Engineer: The target is the head-tail adaptor protein: MSFWSTDFMNDRRKQWLNALVKFQYLVNGTWYDATINTKRVIGNKVEIIVSFPRTSSGSQTIKAVRIIDVTGKQAGYQATEIVRAANQGVLTKFEFPIYEKEDET

The starting nanobody, numbered sequentially along its chain, is: QVQLVESGGGSVQAGGSLRLSCAASGQTSSLKDIGWFRQAPGKEREGVAALFKILDKTYYADSVKGRFTVSLDNAKNTVYLQMNSLKPEDTALYYCAAASQSYEPDLNSKNFAYWGQGTQVTVSA

Computed backbone of the complex, before any changes:
Amino acid sequence: MSFWSTDFMNDRRKQWLNALVKFQYLVNGTWYDATINTKRVIGNKVEIIVSFPRTSSGSQTIKAVRIIDVTGKQAGYQATEIVRAANQGVLTKFEFPIYEKEDET
Amino acid sequence: QVQLVESGGGSVQAGGSLRLSCAASGQTSSLKDIGWFRQAPGKEREGVAALFKILDKTYYADSVKGRFTVSLDNAKNTVYLQMNSLKPEDTALYYCAAASQSYEPDLNSKNFAYWGQGTQVTVSA
Repeated sequence: MSFWSTDFMNDRRKQWLNALVKFQYLVNGTWYDATINTKRVIGNKVEIIVSFPRTSSGSQTIKAVRIIDVTGKQAGYQATEIVRAANQGVLTKFEFPIYEKEDET
Repeated sequence: QVQLVESGGGSVQAGGSLRLSCAASGQTSSLKDIGWFRQAPGKEREGVAALFKILDKTYYADSVKGRFTVSLDNAKNTVYLQMNSLKPEDTALYYCAAASQSYEPDLNSKNFAYWGQGTQVTVSA
């Protein structure tokens, strides 16, 4: 039985998403801006879909991704390894459940 | 490992219809984007249509828009290409292709890691 209403929790999920303003990816020690395609609430999750845009450069390895919040601070970080060729724009999806944890009886 | 098997090719008169099927087997839960490519004799392989699952979008080459429809049956792991109003220029070997990574929507063959053997479509004048 949840203490917080569904509407309250969904508004908090929206606020969580609204605080995230820039998504970036790391190639050879340099951070580049990703394109945010989608920020939305689905069920108890926040969902973010981002594009790492096509480049004319040769093969790249994306070593990390990060999220910058409204204050300009790093809010999230993930080490990764995404290898791509020139002219390949990559899409990735992040889902984070945000919910009231129920006690076990 | 994923395997793709096309079916439904054949010969048809211009103006006719065919429906191609692409059945996926193996580790299909890792598949993201699924598309159709074709290669006519003496021509480069070209993208025809694709379904981009992460965006829930379909894309078509200009030459087939309004005539071809790509669709997915999740329960059967099968992608279809409905081809209507066929023209002799549609004659080609048609390939199903799948990606294990999601990409920006385009018909770039480099995005697709898995390929079927192809099924022949022949459209008579």

Analyst: All structures and binding changes here are computed predictions, not experimental observations.

Engineer: What does Y103Q in the binder's CDR3 do?

Analyst: It ranks far worse than the starting design. Tyr103 rests against the target's Gln88 and Val90, and with glutamine the binder has no reliable placement. The aromatic surface probably matters in this sequence context.

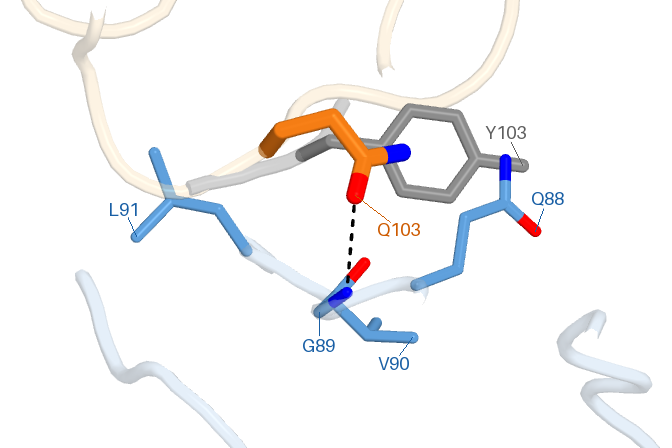
Y103Q near target Gln88, Gly89, Val90 and Leu91, with the old side chain gray, the new one orange and target residues blue. Dashes in these pictures mark polar contacts in a single prediction; only those that persist from model to model count as bonds in the text.

Engineer: How about L55H in CDR2 with N111R in CDR3?

Analyst: The pair scores far below the start. Binder Leu55 touches target Ile49 and Leu91, while Asn111 hydrogen-bonds to target Gln88. The variant's position is uncertain, and neither edit can be blamed separately.

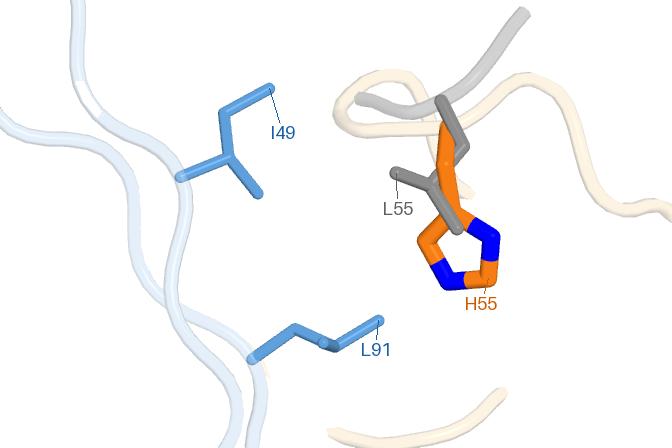
L55H beside target Ile49 and Leu91.

Engineer: And S102V, in CDR3?

Analyst: It is predicted to weaken binding greatly. Ser102 lies against target Leu91, and their backbones share a hydrogen bond. Valine branches right next to the backbone and might crowd that pairing, though no dependable complex emerges to show it.

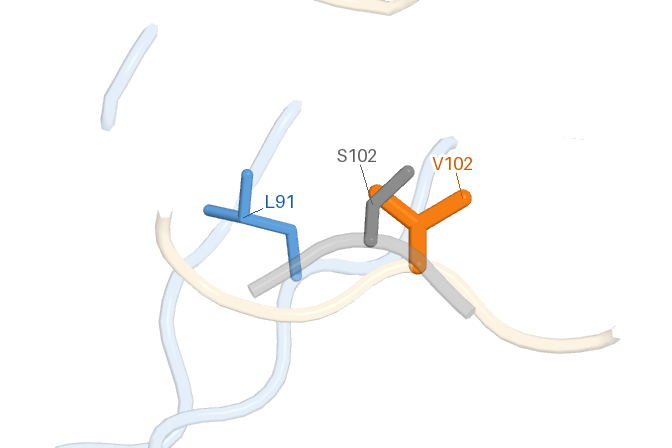
S102V beside target Leu91.

Engineer: What happens with L55I and S102E?

Analyst: They rank far worse than the start. Isoleucine reshapes the side chain facing target Ile49 and Leu91, and glutamate adds charge beside the backbone pairing. The new contacts are unresolved, so either could be responsible.

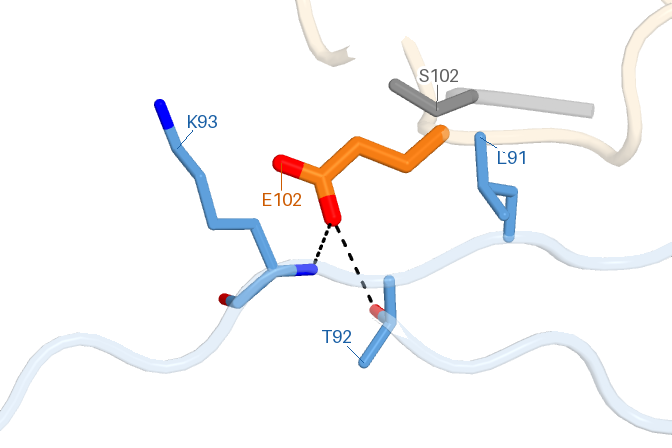
S102E near target Leu91, Thr92 and Lys93.

Engineer: What about Y103M, E104Q and D106H, all in CDR3?

Analyst: This round scores far below the start. Originally, binder Glu104 hydrogen-bonds to target Ser51, touches Leu91 and pairs backbones with Gly89, while Asp106 forms a salt bridge with target Arg54. Both negative charges disappear along with the Tyr103 ring, and no clear binding mode remains.

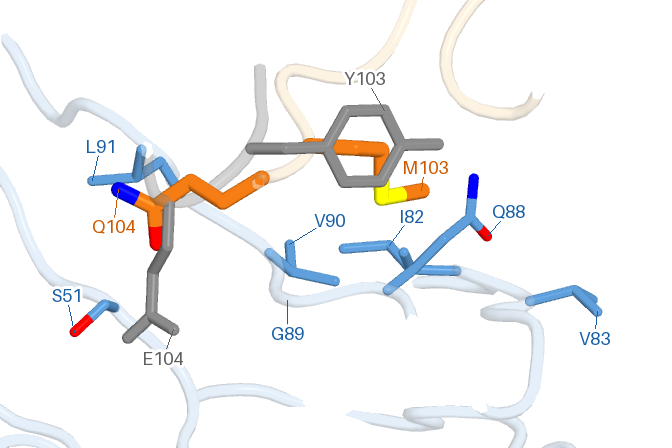
E104Q and Y103M with target Ser51, Ile82, Val83 and Gln88 through Leu91.

Engineer: How do D33N and I34L in CDR1 fare with L107P in CDR3?

Analyst: They rank worse than the start. None of the original residues touches the target consistently, and the variant cannot be placed reliably, so contacts don't explain it. Altered loop shape is one possibility.

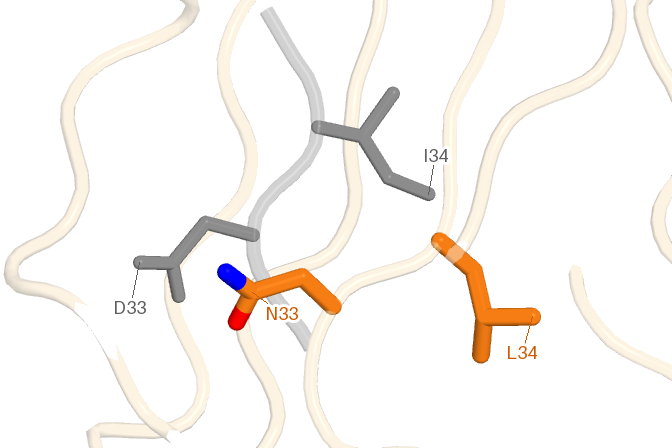
D33N and I34L, with no target residue close enough to draw.

Engineer: And S102D, Y103N and E104G?

Analyst: Together they are predicted to weaken binding sharply. They rewrite the stretch lying along target Gln88 through Leu91, leaving its placement unclear. Lost side-chain surface and glycine's flexibility could both contribute.

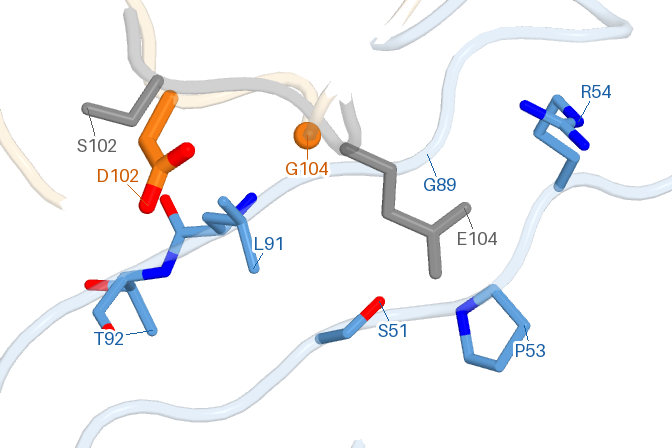
E104G and S102D, laid onto the earlier design's pose, near target Ser51, Arg54, Gly89 and Leu91.

Engineer: What does S102I do alone?

Analyst: It scores far below the start. Serine's pairing with target Leu91 gives way to an uncertain arrangement. Isoleucine and valine both branch at the beta carbon, which suggests that this shape fits poorly here.

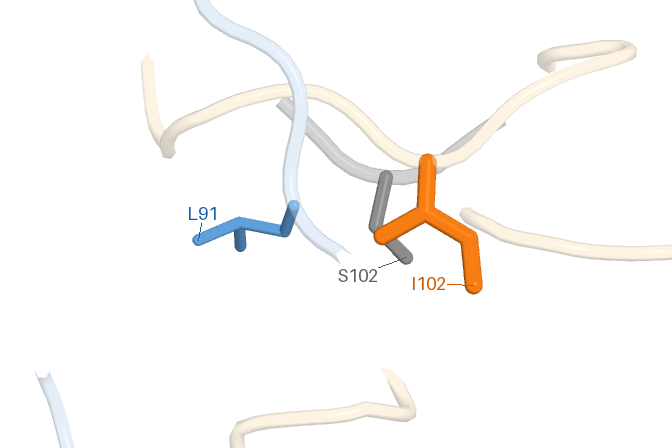
S102I beside target Leu91.

Engineer: And L55Y alone?

Analyst: That ranks worse than the start. Tyrosine's ring may be awkward where leucine meets target Ile49 and Leu91, but the modelled complex is too uncertain to confirm that.

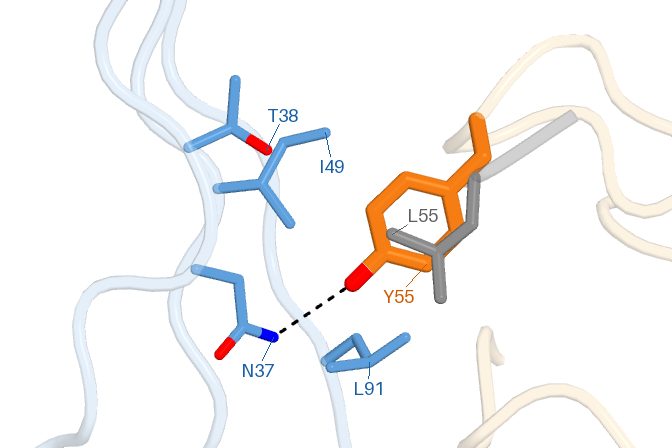
L55Y near target Asn37, Thr38, Ile49 and Leu91.

Engineer: What comes of E104A with P105V?

Analyst: Binding is predicted to weaken greatly. Alanine cannot reproduce glutamate's hydrogen bond to target Ser51. Binder Pro105 only grazes target Leu91, but may stiffen CDR3. The variant has no settled placement, and the two effects cannot be separated.

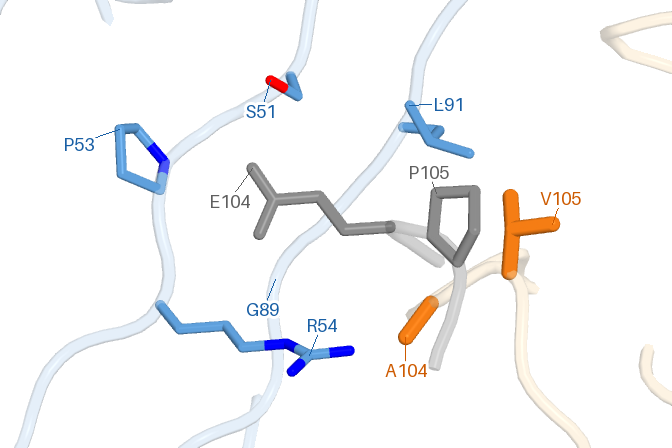
E104A and P105V near target Ser51, Pro53, Arg54, Gly89 and Leu91.

Engineer: Suppose E104A comes with D106W instead?

Analyst: This also ranks far worse than the start, which remains the best design so far. The edits remove the side chains that bond to target Ser51 and Arg54. That may be costly, though no trustworthy structure shows what replaces those contacts.

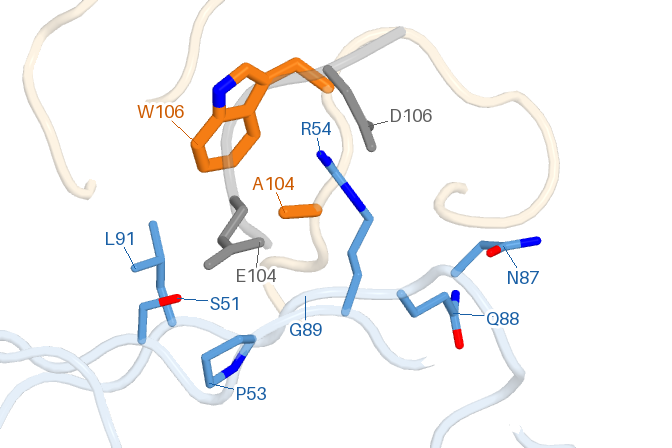
E104A and D106W, laid onto the earlier design's pose, near target Ser51, Arg54, Gln88, Gly89 and Leu91.

Engineer: What about E104D?

Analyst: It ranks about level with the start and is not kept. The shorter acid retains the backbone bond to target Gly89, but trades contacts with Ser51 and Leu91 for a salt bridge to target Arg54. Elsewhere, binder Gln101 shifts from target Val90 to Ile82, Tyr103 hydrogen-bonds to the backbone of target Val83, and binder Ile54 leaves target Leu91. The gains and losses appear to cancel.

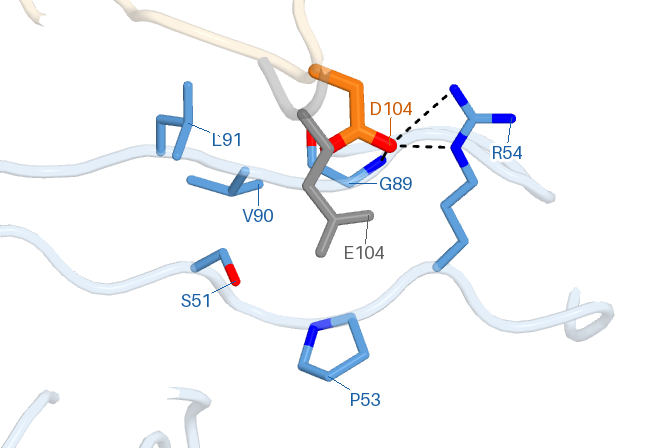
E104D among target Ser51, Pro53, Arg54, Gly89, Val90 and Leu91.

Engineer: How do L55R, S102Y and Y103Q do together?

Analyst: They score above the start, becoming the best design so far. Tyr102 keeps the backbone bond and packing with target Leu91. Gln103 hydrogen-bonds to target Gln88, replacing the ring's contacts with Gln88 and Val90, while Arg55 only brushes target Asn37, Ser51 and Leu91. Binder Gln101 and Asn111 gain packing against target Ile82 and Gln88, respectively, whereas Ile54 loses target Thr92 and Glu104 loses target Ser51.

Y103Q alone ranks far worse, so its effect evidently depends on the accompanying edits. Tyrosine at 102, though large, is unbranched at the beta carbon, which may explain its fit. No single edit can take the credit.

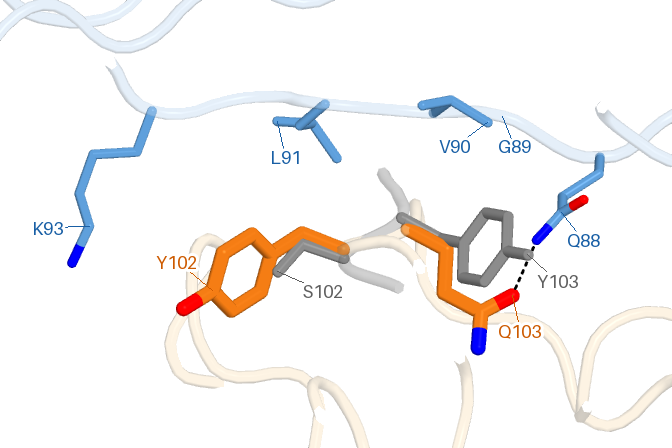
Y103Q and S102Y with target Gln88 through Leu91 and Lys93.

Engineer: On that design, what do D106N and N111S do?

Analyst: They are predicted to strengthen binding, and both carry forward. Binder Asp106 has no persistent target contact by now, and neither does asparagine. Ser111 sits against target Gln88 as Asn111 does. Binder Tyr102 gains contact with target Lys93, which may help, but the edited residues' own contacts don't explain the gain.

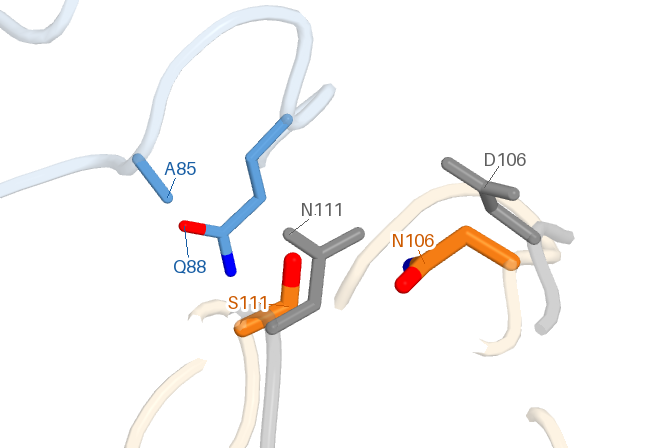
N111S and D106N near target Ala85 and Gln88.

Engineer: What does E104D do in this background?

Analyst: It scores far below the best design so far, so glutamate stays. Aspartate keeps its packing and backbone bond with target Gly89 but loses Leu91, although binder Arg55 settles against that leucine. This time no salt bridge forms with target Arg54, which may be why the same shortening now costs so much.

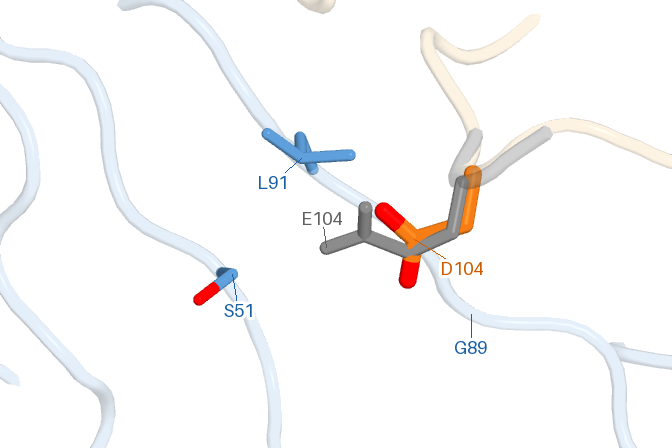
E104D beside target Ser51, Gly89 and Leu91.

Engineer: And I54L, in CDR2?

Analyst: It ranks better than the best design so far and is kept. Isoleucine touches target Ile49 and Leu91, while leucine also reaches Thr92 and Lys93. Moving the branch outward plausibly lets this hydrophobic side chain cover more of the strand. Binder Arg55 also gains packing with target Leu91, while Tyr102 loses target Lys93.

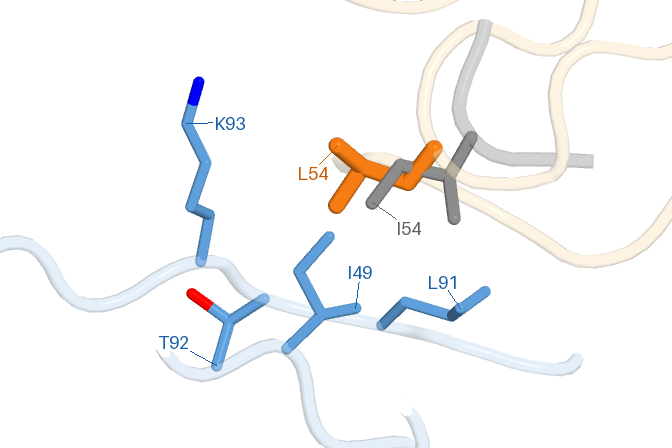
I54L with target Ile49, Leu91, Thr92 and Lys93.

Engineer: Which design is best overall?

Analyst: The one carrying I54L, L55R, S102Y, Y103Q, D106N and N111S. It ranks far better than the start, with moderate confidence in its predicted interface. Its sequence is: QVQLVESGGGSVQAGGSLRLSCAASGQTSSLKDIGWFRQAPGKEREGVAALFKLRDKTYYADSVKGRFTVSLDNAKNTVYLQMNSLKPEDTALYYCAAASQYQEPNLNSKSFAYWGQGTQVTVSA

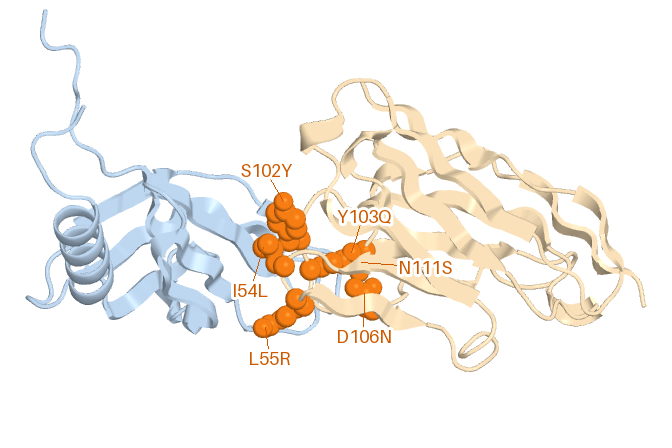
The final complex, with the target pale blue, the binder pale orange and side chains that differ from the start as orange spheres.

Engineer: So what does this target want from a binder?

Analyst: The predictions favor a CDR3 that pairs backbones with the target, through binder position 102 to Leu91 and position 104 to Gly89. Target Leu91 is the hub, touched by binder Leu54, Arg55, Tyr102 and Glu104. Position 54 suits leucine, spanning target Ile49 and Leu91 through Lys93, and 104 suits glutamate's reach. Binder Gln101 covers target Ile82 and Val90, while polar Gln103 and Ser111 engage target Gln88, the serine through a backbone hydrogen bond.

The predictions disfavor beta-branched residues at 102, tyrosine at 55, and shortening 104 without a compensating contact. Gln103 is favored only in designs that also have Arg55 and Tyr102, so those three are best treated as a set.